# A nanobody against a TerB family protein

The binder covers a mostly helical surface of a TerB family tellurite resistance protein from Burkholderiales, where hydrophobic side chains lie among polar and charged ones. It is a 117-residue nanobody whose binding loops are called CDR1, CDR2 and CDR3. All structures and binding effects here are computed, not measured.

Target sequence: MRKYPQNSPQSAARIIALTIVADGDLGQPELALLDELEVHAQLGLEREALHEVFDNFCADLLSGNRLVRSGDCPVDDYTLVELLDEIDAPALRRQVLDLCVRVAEADDHVADGESAVLVAAVAHWGLQHQMLRAVEAL

Starting nanobody: QVQLVESGGGLVQSGDSLRLSCTASGRGIRILEMGWYRQAPGKRRELVADILDPRNIFYADSVKGRFTISRDNTKDTVYLQMNSLKPEDTAVYYCNAIIIRDLEDYWGKGTQVTVSS

Predicted starting complex, target first:
């Protein structure tokens, strides 16, 4: 798995892309959804740069035998931790979760993989109580 | 529409045990996290325990070692096993769930737990 700079837009983009690559499928419909939601703009990337990140990510997953055909998550635990560890800035972590939810909401495919990625991110980043506190503002 | 229904509350004596359960229902719901809160008369609602998954469980200090939370994802049900109950545990216990669709909290109507000395 290639490495990007800590808290880079490329690191964030890969996690968001993973939430739509449910069941281990990699393809152009997933890339088109990212374009439709303008994820590149949200992350401060050119559209072509996001596409390159997505293509490189798919190549890395395939060449590393990182895709898991069974279970809830499209990648193994080690791969998921590698991706999540590239983001430690709290504001970027929250932005990634919000975009993952937007992607999951817009995706017509019903898949357990989307929830597994969200659960893993919330658990690994320790955000479960912070989400609850945000609701308390009412 | 999401509904949470609690059961298992009641009146018990100090030292007794109770088991609460809560089932979430709704078309196509996927649950991120479930938990239990409680509210005694004249006090704020407080977090008792929550569970994201078996490796990610939280307990309030006042209940650690006495209460156990667990979750059955095939039934969208959360349980709270309450052992060594004390009068201080007397409260209405509320089920909570966070739904993946919107990351918002949903609440049950509550079940009364009363512990007499």
């Amino acid at each position: 798995m290639r490495k990007y700079p800590q808290n880079s837009p490329q690191s964030a983009a890969r996690i968001i892309a993973l939430t739509i690559v449910a069941d281990g499928d990699l393809g152009q419909p997933e890339l088109a959804l990212l374009d439709e939601l303008e994820v590149h703009a949200q992350l401060g990337l050119e559209r072509e740069a996001l596409h390159e990140v997505f293509d490189n990510f798919c190549a890395d997953l395939l060449s590393g035998n990182r895709l898991v055909r069974s279970g809830d998550c499209p990648v193994d635990d080690y791969t998921l931790v590698e991706l999540l560890d590239e983001i430690d800035a709290p504001a970027l972590r929250r932005q990634v979760l919000d975009l993952c939810v937007r992607v999951a909401e817009a995706d017509d495919h019903v898949a357990d993989g989307e929830s597994a990625v969200l659960v893993a991110a919330v658990a690994h980043w320790g955000l479960q109580h912070q989400m609850l506190r945000a609701v308390e503002a009412l | 529409q999401v509904q949470l229904v609690e059961s298992g509350g009641g009146l018990v004596q100090s030292g007794d045990s109770l088991r609460l359960s809560c089932t979430a229902s709704g078309r196509g719901i996927r649950i991120l996290e479930m938990g239990w809160y409680r509210q005694a008369p004249g006090k704020r609602r407080e977090l008792v325990a929550d569970i994201l998954d078996p490796r990610n469980i939280f307990y309030a200090d006042s209940v650690k070692g006495r209460f156990t939370i667990s979750r059955d994802n095939t039934k969208d049900t959360v349980y709270l096993q309450m052992n060594s109950l004390k009068p201080e545990d007397t409260a209405v216990y509320y089920c909570n769930a966070i739904i993946i669709r919107d990351l918002e909290d949903y609440w049950g109507k509550g079940t009364q737990v009363t512990v007499s000395s």

Numbering is sequential along each chain and follows no antibody scheme. Every change is in the binder, and each variant is built on and compared with the baseline, the best design so far. The first baseline is the starting nanobody, which has no reliable modelled pose.

## CDR3 and CDR2

Is L103V predicted to improve binding over the baseline? No, predicted binding declines. Valine shortens a hydrophobic side chain in CDR3, but neither version settles convincingly on the target, so contacts cannot explain the decline.

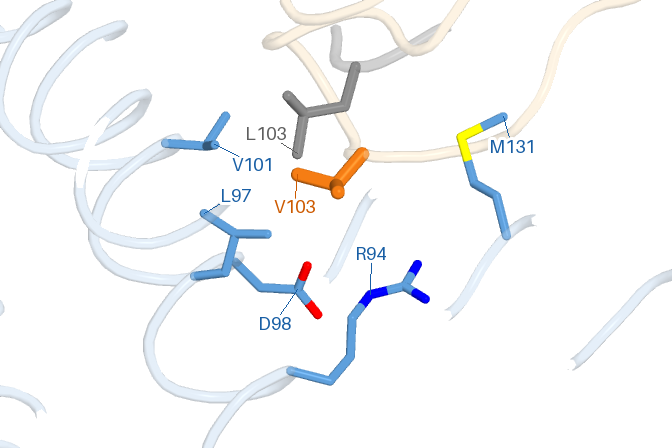
L103V near target Leu97, Val101 and Met131, with the old side chain gray, the new one orange and target residues blue. Throughout, dashed lines are the polar contacts of just the one model drawn; the text counts only contacts that most of the models share.

Suppose L52F/N96Y were present: would the nanobody be a poorer binder? Yes, it is predicted to be poorer. CDR2 and CDR3 each gain an aromatic ring, yet the pose remains uncertain and neither change can be singled out.

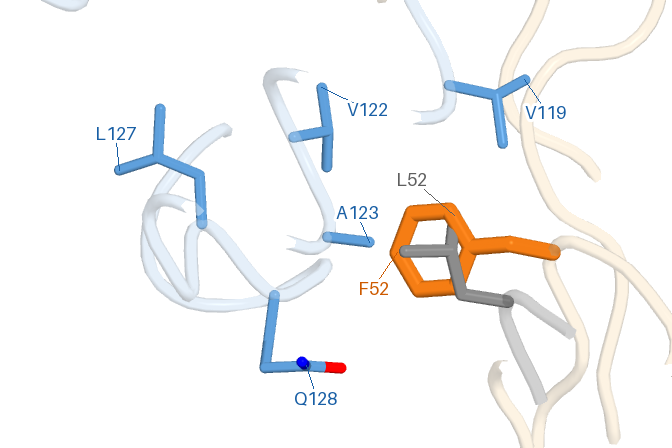
L52F near target Val119, Val122, Ala123 and Gln128.

## CDR1 and the flank of CDR3

Imagine a version differing only by R30K/E33I: how would its affinity compare? Predicted affinity is higher, and this becomes the baseline. A credible pose appears, with binder Ile33 against target Gln128 and binder Lys30 grazing target Ala111, Asp112 and Ser115. Removing the charge at position 33 may make that part of CDR1 easier to bury, though the changes arrive together.

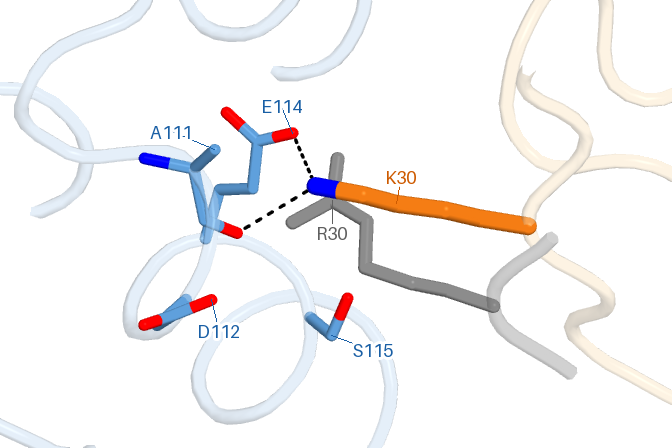
R30K near target Ala111, Asp112, Glu114 and Ser115.

Does D105S impair binding? No, predicted binding is left intact, and the baseline stays. This CDR3 position rests on target Val135 as either aspartate or serine, so its charge seems dispensable. Binder Ile33 also reaches target Met131 and Leu132, without evident benefit.

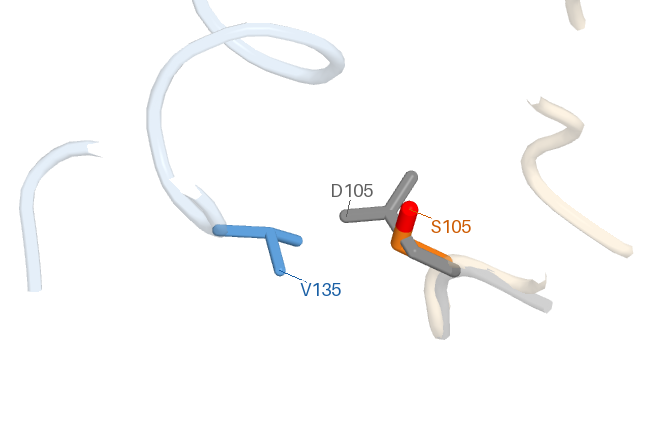
D105S beside target Val135.

Does D102G/D105S show enhanced affinity? No, computed affinity is comparable, and the pair is not kept. Binder Asp102 has no lasting contact, whereas Gly102 makes a backbone hydrogen bond to target Glu105. Binder Ser105 leaves target Val135, while binder Ile33 adds target Met131 and Leu132 and binder Ile100 meets target Val110. Extra contacts evidently need not mean a better design.

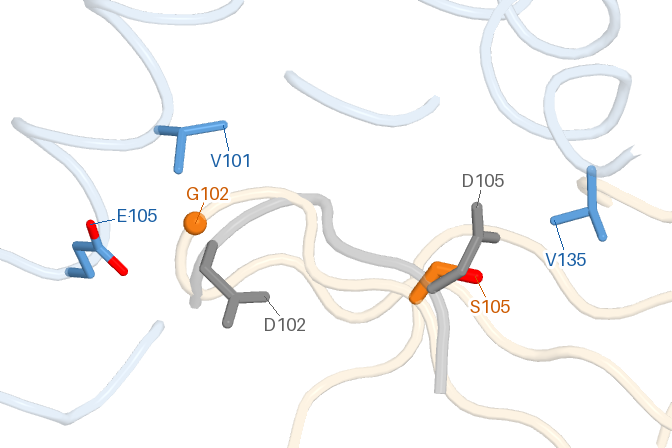
D102G/D105S with target Val101, Glu105 and Val135.

## The loops across the helical face

Does F58R/R101G bind better than the baseline? No, predicted binding declines and the pose becomes unreliable. In the baseline, Phe58 of CDR2 lies against target His129, and Arg101 of CDR3 against target Glu105. Losing the ring or losing a positive side chain beside an acid could each be responsible.

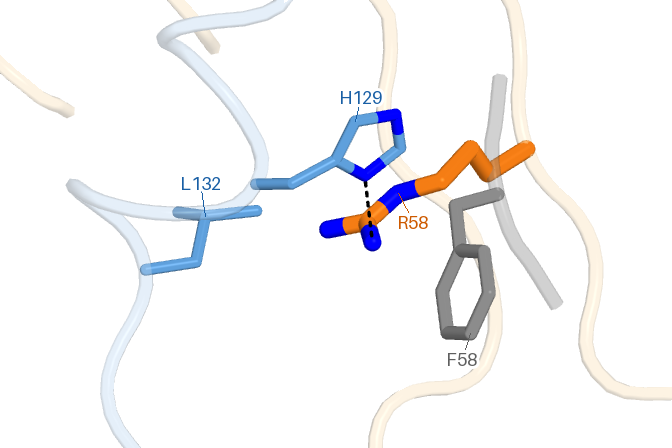
F58R near target His129 and Leu132.

With L32V/I33M, would the nanobody be a poorer binder? Yes, it is predicted to be far poorer, with no dependable pose. In the baseline, these CDR1 neighbours cover target Val119 and Gln128, respectively. Both stay hydrophobic, so shape probably matters: valine has less reach than leucine, and methionine is longer and more flexible than isoleucine.

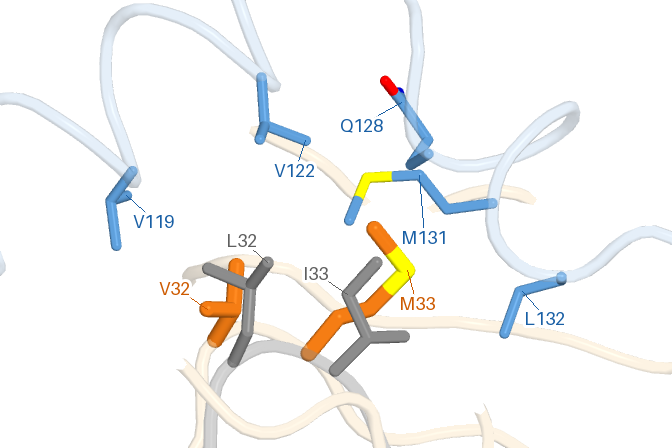
L32V/I33M near target Val119, Val122, Gln128, Met131 and Leu132.

How would affinity compare with L32F/D50N? Predicted affinity is far lower, and no clear pose survives. A ring may crowd the spot where binder Leu32 meets target Val119. Meanwhile, Asp50 in CDR2 packs against and hydrogen-bonds to target Gln128, and asparagine would swap one of its acceptor oxygens for a donor group. Either could spoil the fit.

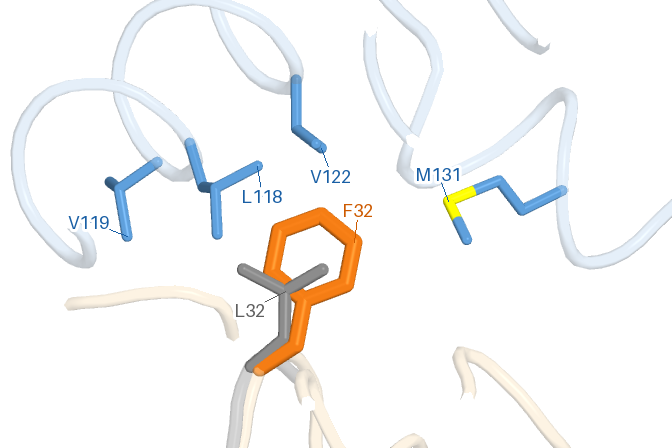
L32F, with the variant laid onto the earlier design's pose, near target Leu118, Val119, Val122 and Met131.

Does R101I/L103H impair binding? Yes, modelled binding is impaired and the pose is in doubt. The pair removes binder Arg101 from beside target Glu105 and puts a polar ring where binder Leu103 covers target Leu97 and Val101. That hydrophobic patch probably suits leucine better, although the arginine may matter too.

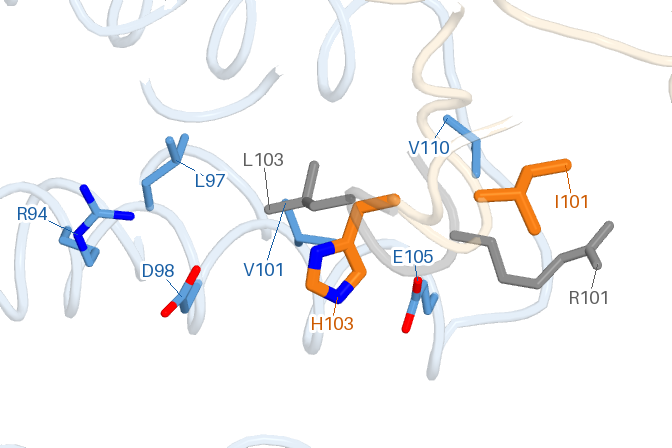
R101I/L103H near target Leu97, Asp98, Val101 and Glu105.

Does K30R/I33S enhance affinity? No, predicted affinity is comparable, so the baseline keeps Lys30 and Ile33. Where lysine only grazes the surface, binder Arg30 forms a salt bridge with target Glu105 and a hydrogen bond to target Ser115. However, binder Ser33 gives up the packing against target Gln128, and binder Asp50 loses its hydrogen bond there, so gains and losses may cancel. This variant differs from the start only at position 33, suggesting that the original glutamate was an obstacle.

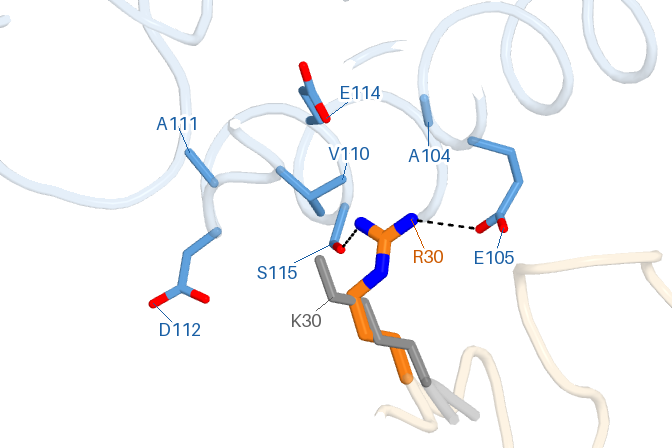
K30R near target Glu105, Asp112, Glu114 and Ser115.

Does D53G/D102Y improve binding over the baseline? No, predicted binding declines sharply, leaving no trustworthy pose. Asp53 in CDR2 only brushes target Val119, and Asp102 in CDR3 has no stable contact, so the contacts do not explain the loss. Altered loop shape is one possibility.

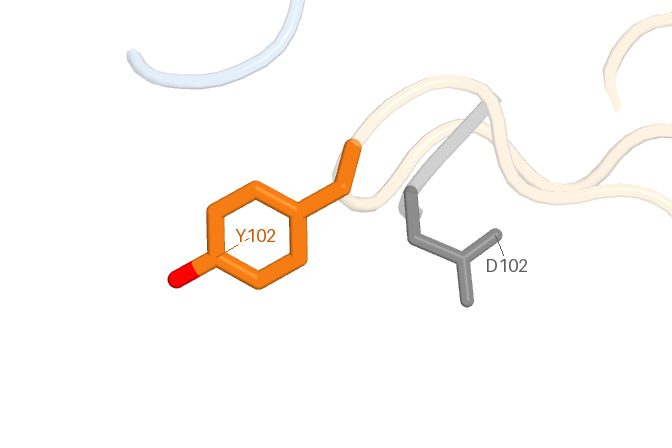
D102Y, with no target residue close enough to be drawn.

## CDR3 near target Leu132

Suppose N96V/D105S were present: would binding be poorer? No, it is predicted to be better, and both changes enter the baseline. Binder Asn96 hardly reaches target Leu132, whereas Val96 sits against it, and binder Ser105 keeps the contact with target Val135. Binder Ile33 adds target Met131 and Leu132, and framework Tyr37 hydrogen-bonds to the backbone of target Leu132. Since D105S alone is neutral, the gain probably depends on valine giving that leucine a hydrophobic partner.

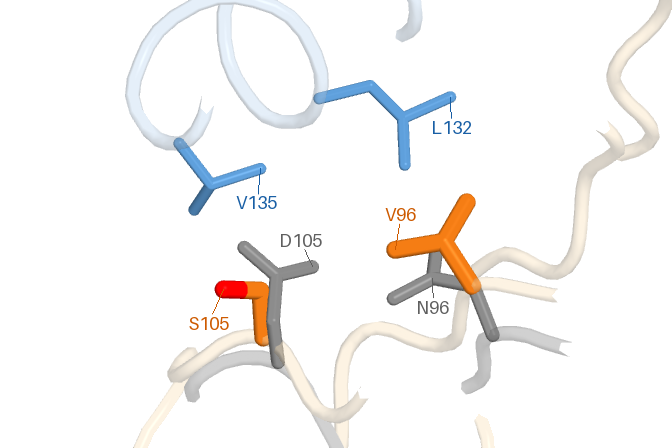
N96V/D105S beside target Leu132 and Val135.

How would a version differing only by I98N compare? Its predicted affinity is higher, and it becomes the baseline. In CDR3, Ile98 packs against target Leu132, while Asn98 instead hydrogen-bonds to the backbone of target Met131. Binder Ser105 now bonds to the backbones of both target residues.

There are trade-offs: binder Tyr37 exchanges its hydrogen bond and its contact with target Glu136 for packing against target Leu132, and binder Ile33 leaves target Met131. The likely lesson is that exposed backbone needs polar partners, even amid hydrophobic side chains.

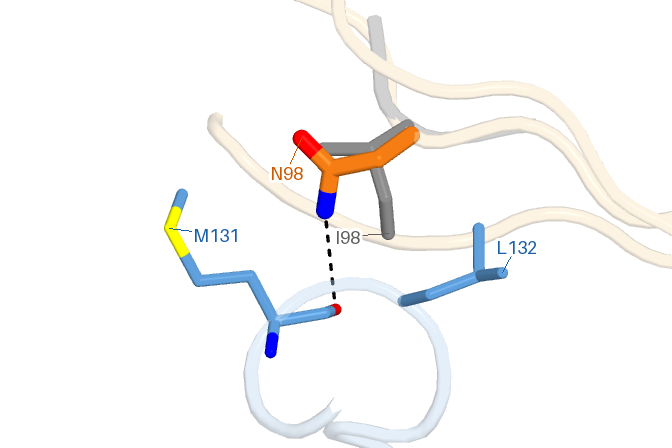
I98N beside target Met131 and Leu132.

## The helical face and its rim

Does L52G/I100W impair binding? Yes, predicted binding is severely impaired, with no convincing pose. Binder Leu52 spans target Val119, Val122, Ala123 and Gln128, and glycine has no side chain to fill that space. Tryptophan may also be too bulky where binder Ile100 meets target Leu118.

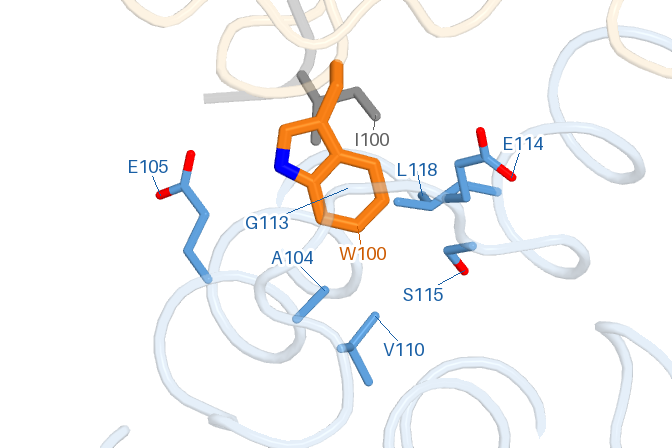
I100W near target Glu105, Val110, Ser115 and Leu118.

Does L32V/I33F show enhanced affinity? No, computed affinity is greatly diminished and the pose is uncertain. In this baseline, binder Leu32 covers target Leu118 and Val119, while binder Ile33 covers target Gln128 and Leu132. Shrinking one and enlarging the other probably disrupts a close fit. Valine at 32 has now fared badly with two different partners, which casts suspicion on it without isolating it.

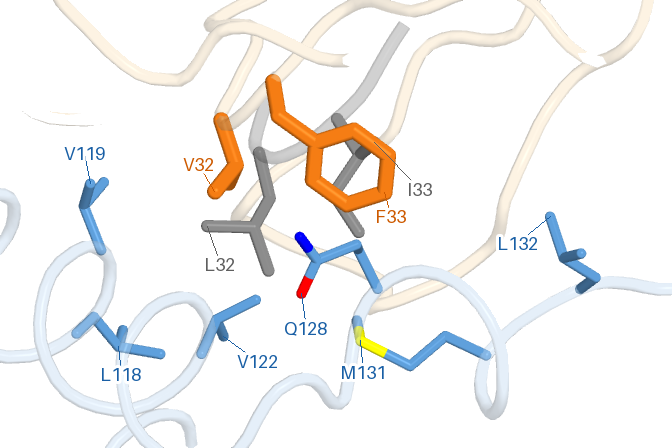
L32V/I33F near target Leu118, Val119, Gln128 and Leu132.

Does L32A/L52F improve binding? No, predicted binding falls steeply, and no reliable pose remains. Both binder leucines normally meet target Val119. Alanine probably leaves a gap there and at target Leu118, while a rigid ring may fit poorly against target Val122 and Ala123. Adding bulk at one position does not make up for removing it at the other.

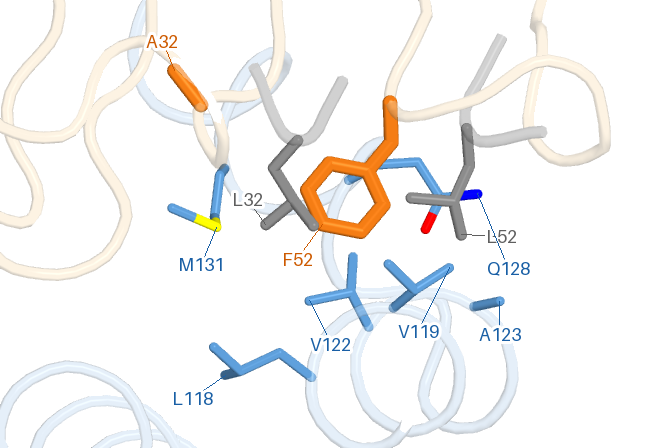
L32A/L52F near target Leu118, Val119, Val122 and Ala123.

Would M34W/F58N make a poorer binder? No, a better one is predicted, and this becomes the baseline. Position 34 in CDR1 only skims target Leu132, as either methionine or tryptophan. Binder Asn58 gives up the ring's contact with target His129 and just brushes target Gln128. These contacts do not explain the gain, but the ring at 58 is evidently not essential here.

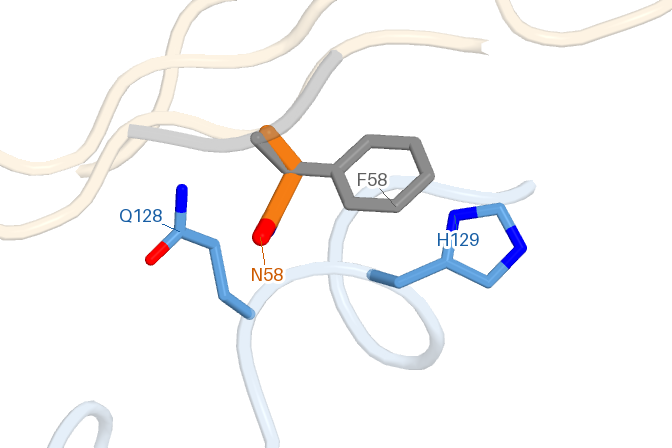
F58N near target Gln128 and His129.

Imagine the baseline with L103E/S105Y: how would its affinity compare? Predicted affinity is far lower, and the pair is dropped. Binder Leu103 covers target Leu97, Val101 and Met131, whereas Glu103 finds no steady partner, probably because a charge suits that patch poorly. Binder Tyr105 keeps the hydrogen bond to the backbone of target Met131 and packs against target Met131, Leu132 and Ala134, but loses the bond to Leu132.

Binder residues 33, 98 and 100 gain packing, while binder Leu32, Tyr37 and Asp50 lose it at target Val119, Leu132 and Gln128, respectively. Either change could drive this rearrangement.

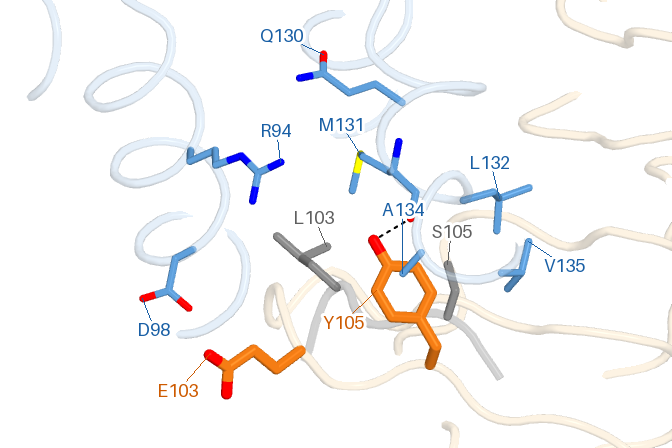
L103E/S105Y near target Asp98, Met131, Leu132 and Ala134.

## What the target wants

The best design overall carries R30K/E33I/M34W/F58N/N96V/I98N/D105S. It is predicted to bind far better than the start, and its modelled interface is well defined.

Final nanobody: QVQLVESGGGLVQSGDSLRLSCTASGRGIKILIWGWYRQAPGKRRELVADILDPRNINYADSVKGRFTISRDNTKDTVYLQMNSLKPEDTAVYYCVANIIRDLESYWGKGTQVTVSS

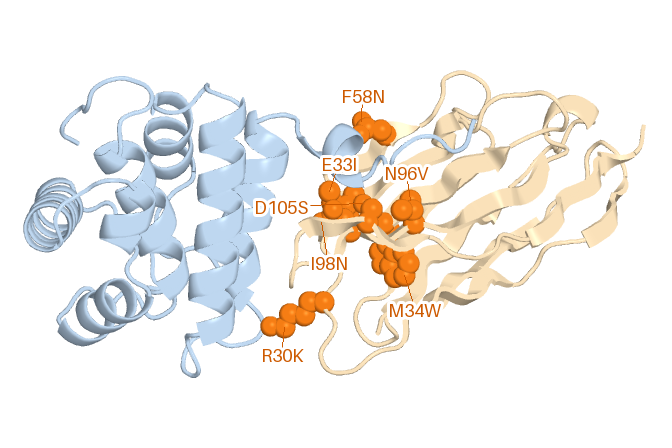
The final complex, with the target pale blue, the binder pale orange and side chains that differ from the start as orange spheres.

The predictions favor leucines at binder positions 32, 52 and 103. Leu32 and Leu52 cover the helical face around target Val119, and Leu103 covers target Leu97, Val101 and Met131. Every variant replacing one of them fares worse, although nearly all carry a second change.

Around target Leu132, the predictions favor hydrophobic packing from binder Ile33, Val96 and framework Tyr37, with small polar side chains at binder 98 and 105 to hydrogen-bond to the backbone of target Met131 and Leu132. Target Gln128 takes hydrogen bonds from binder Asp50 and the backbone of binder Asn56, while framework Leu47 rests on target His129.

Binder position 30 accepts lysine or arginine in the combinations tried, and Trp34 with Asn58 is favored as a pair. The predictions argue against shrinking the three leucines or replacing them with rings, placing glutamate at binder 33 or 103, and, more tentatively, removing binder Arg101.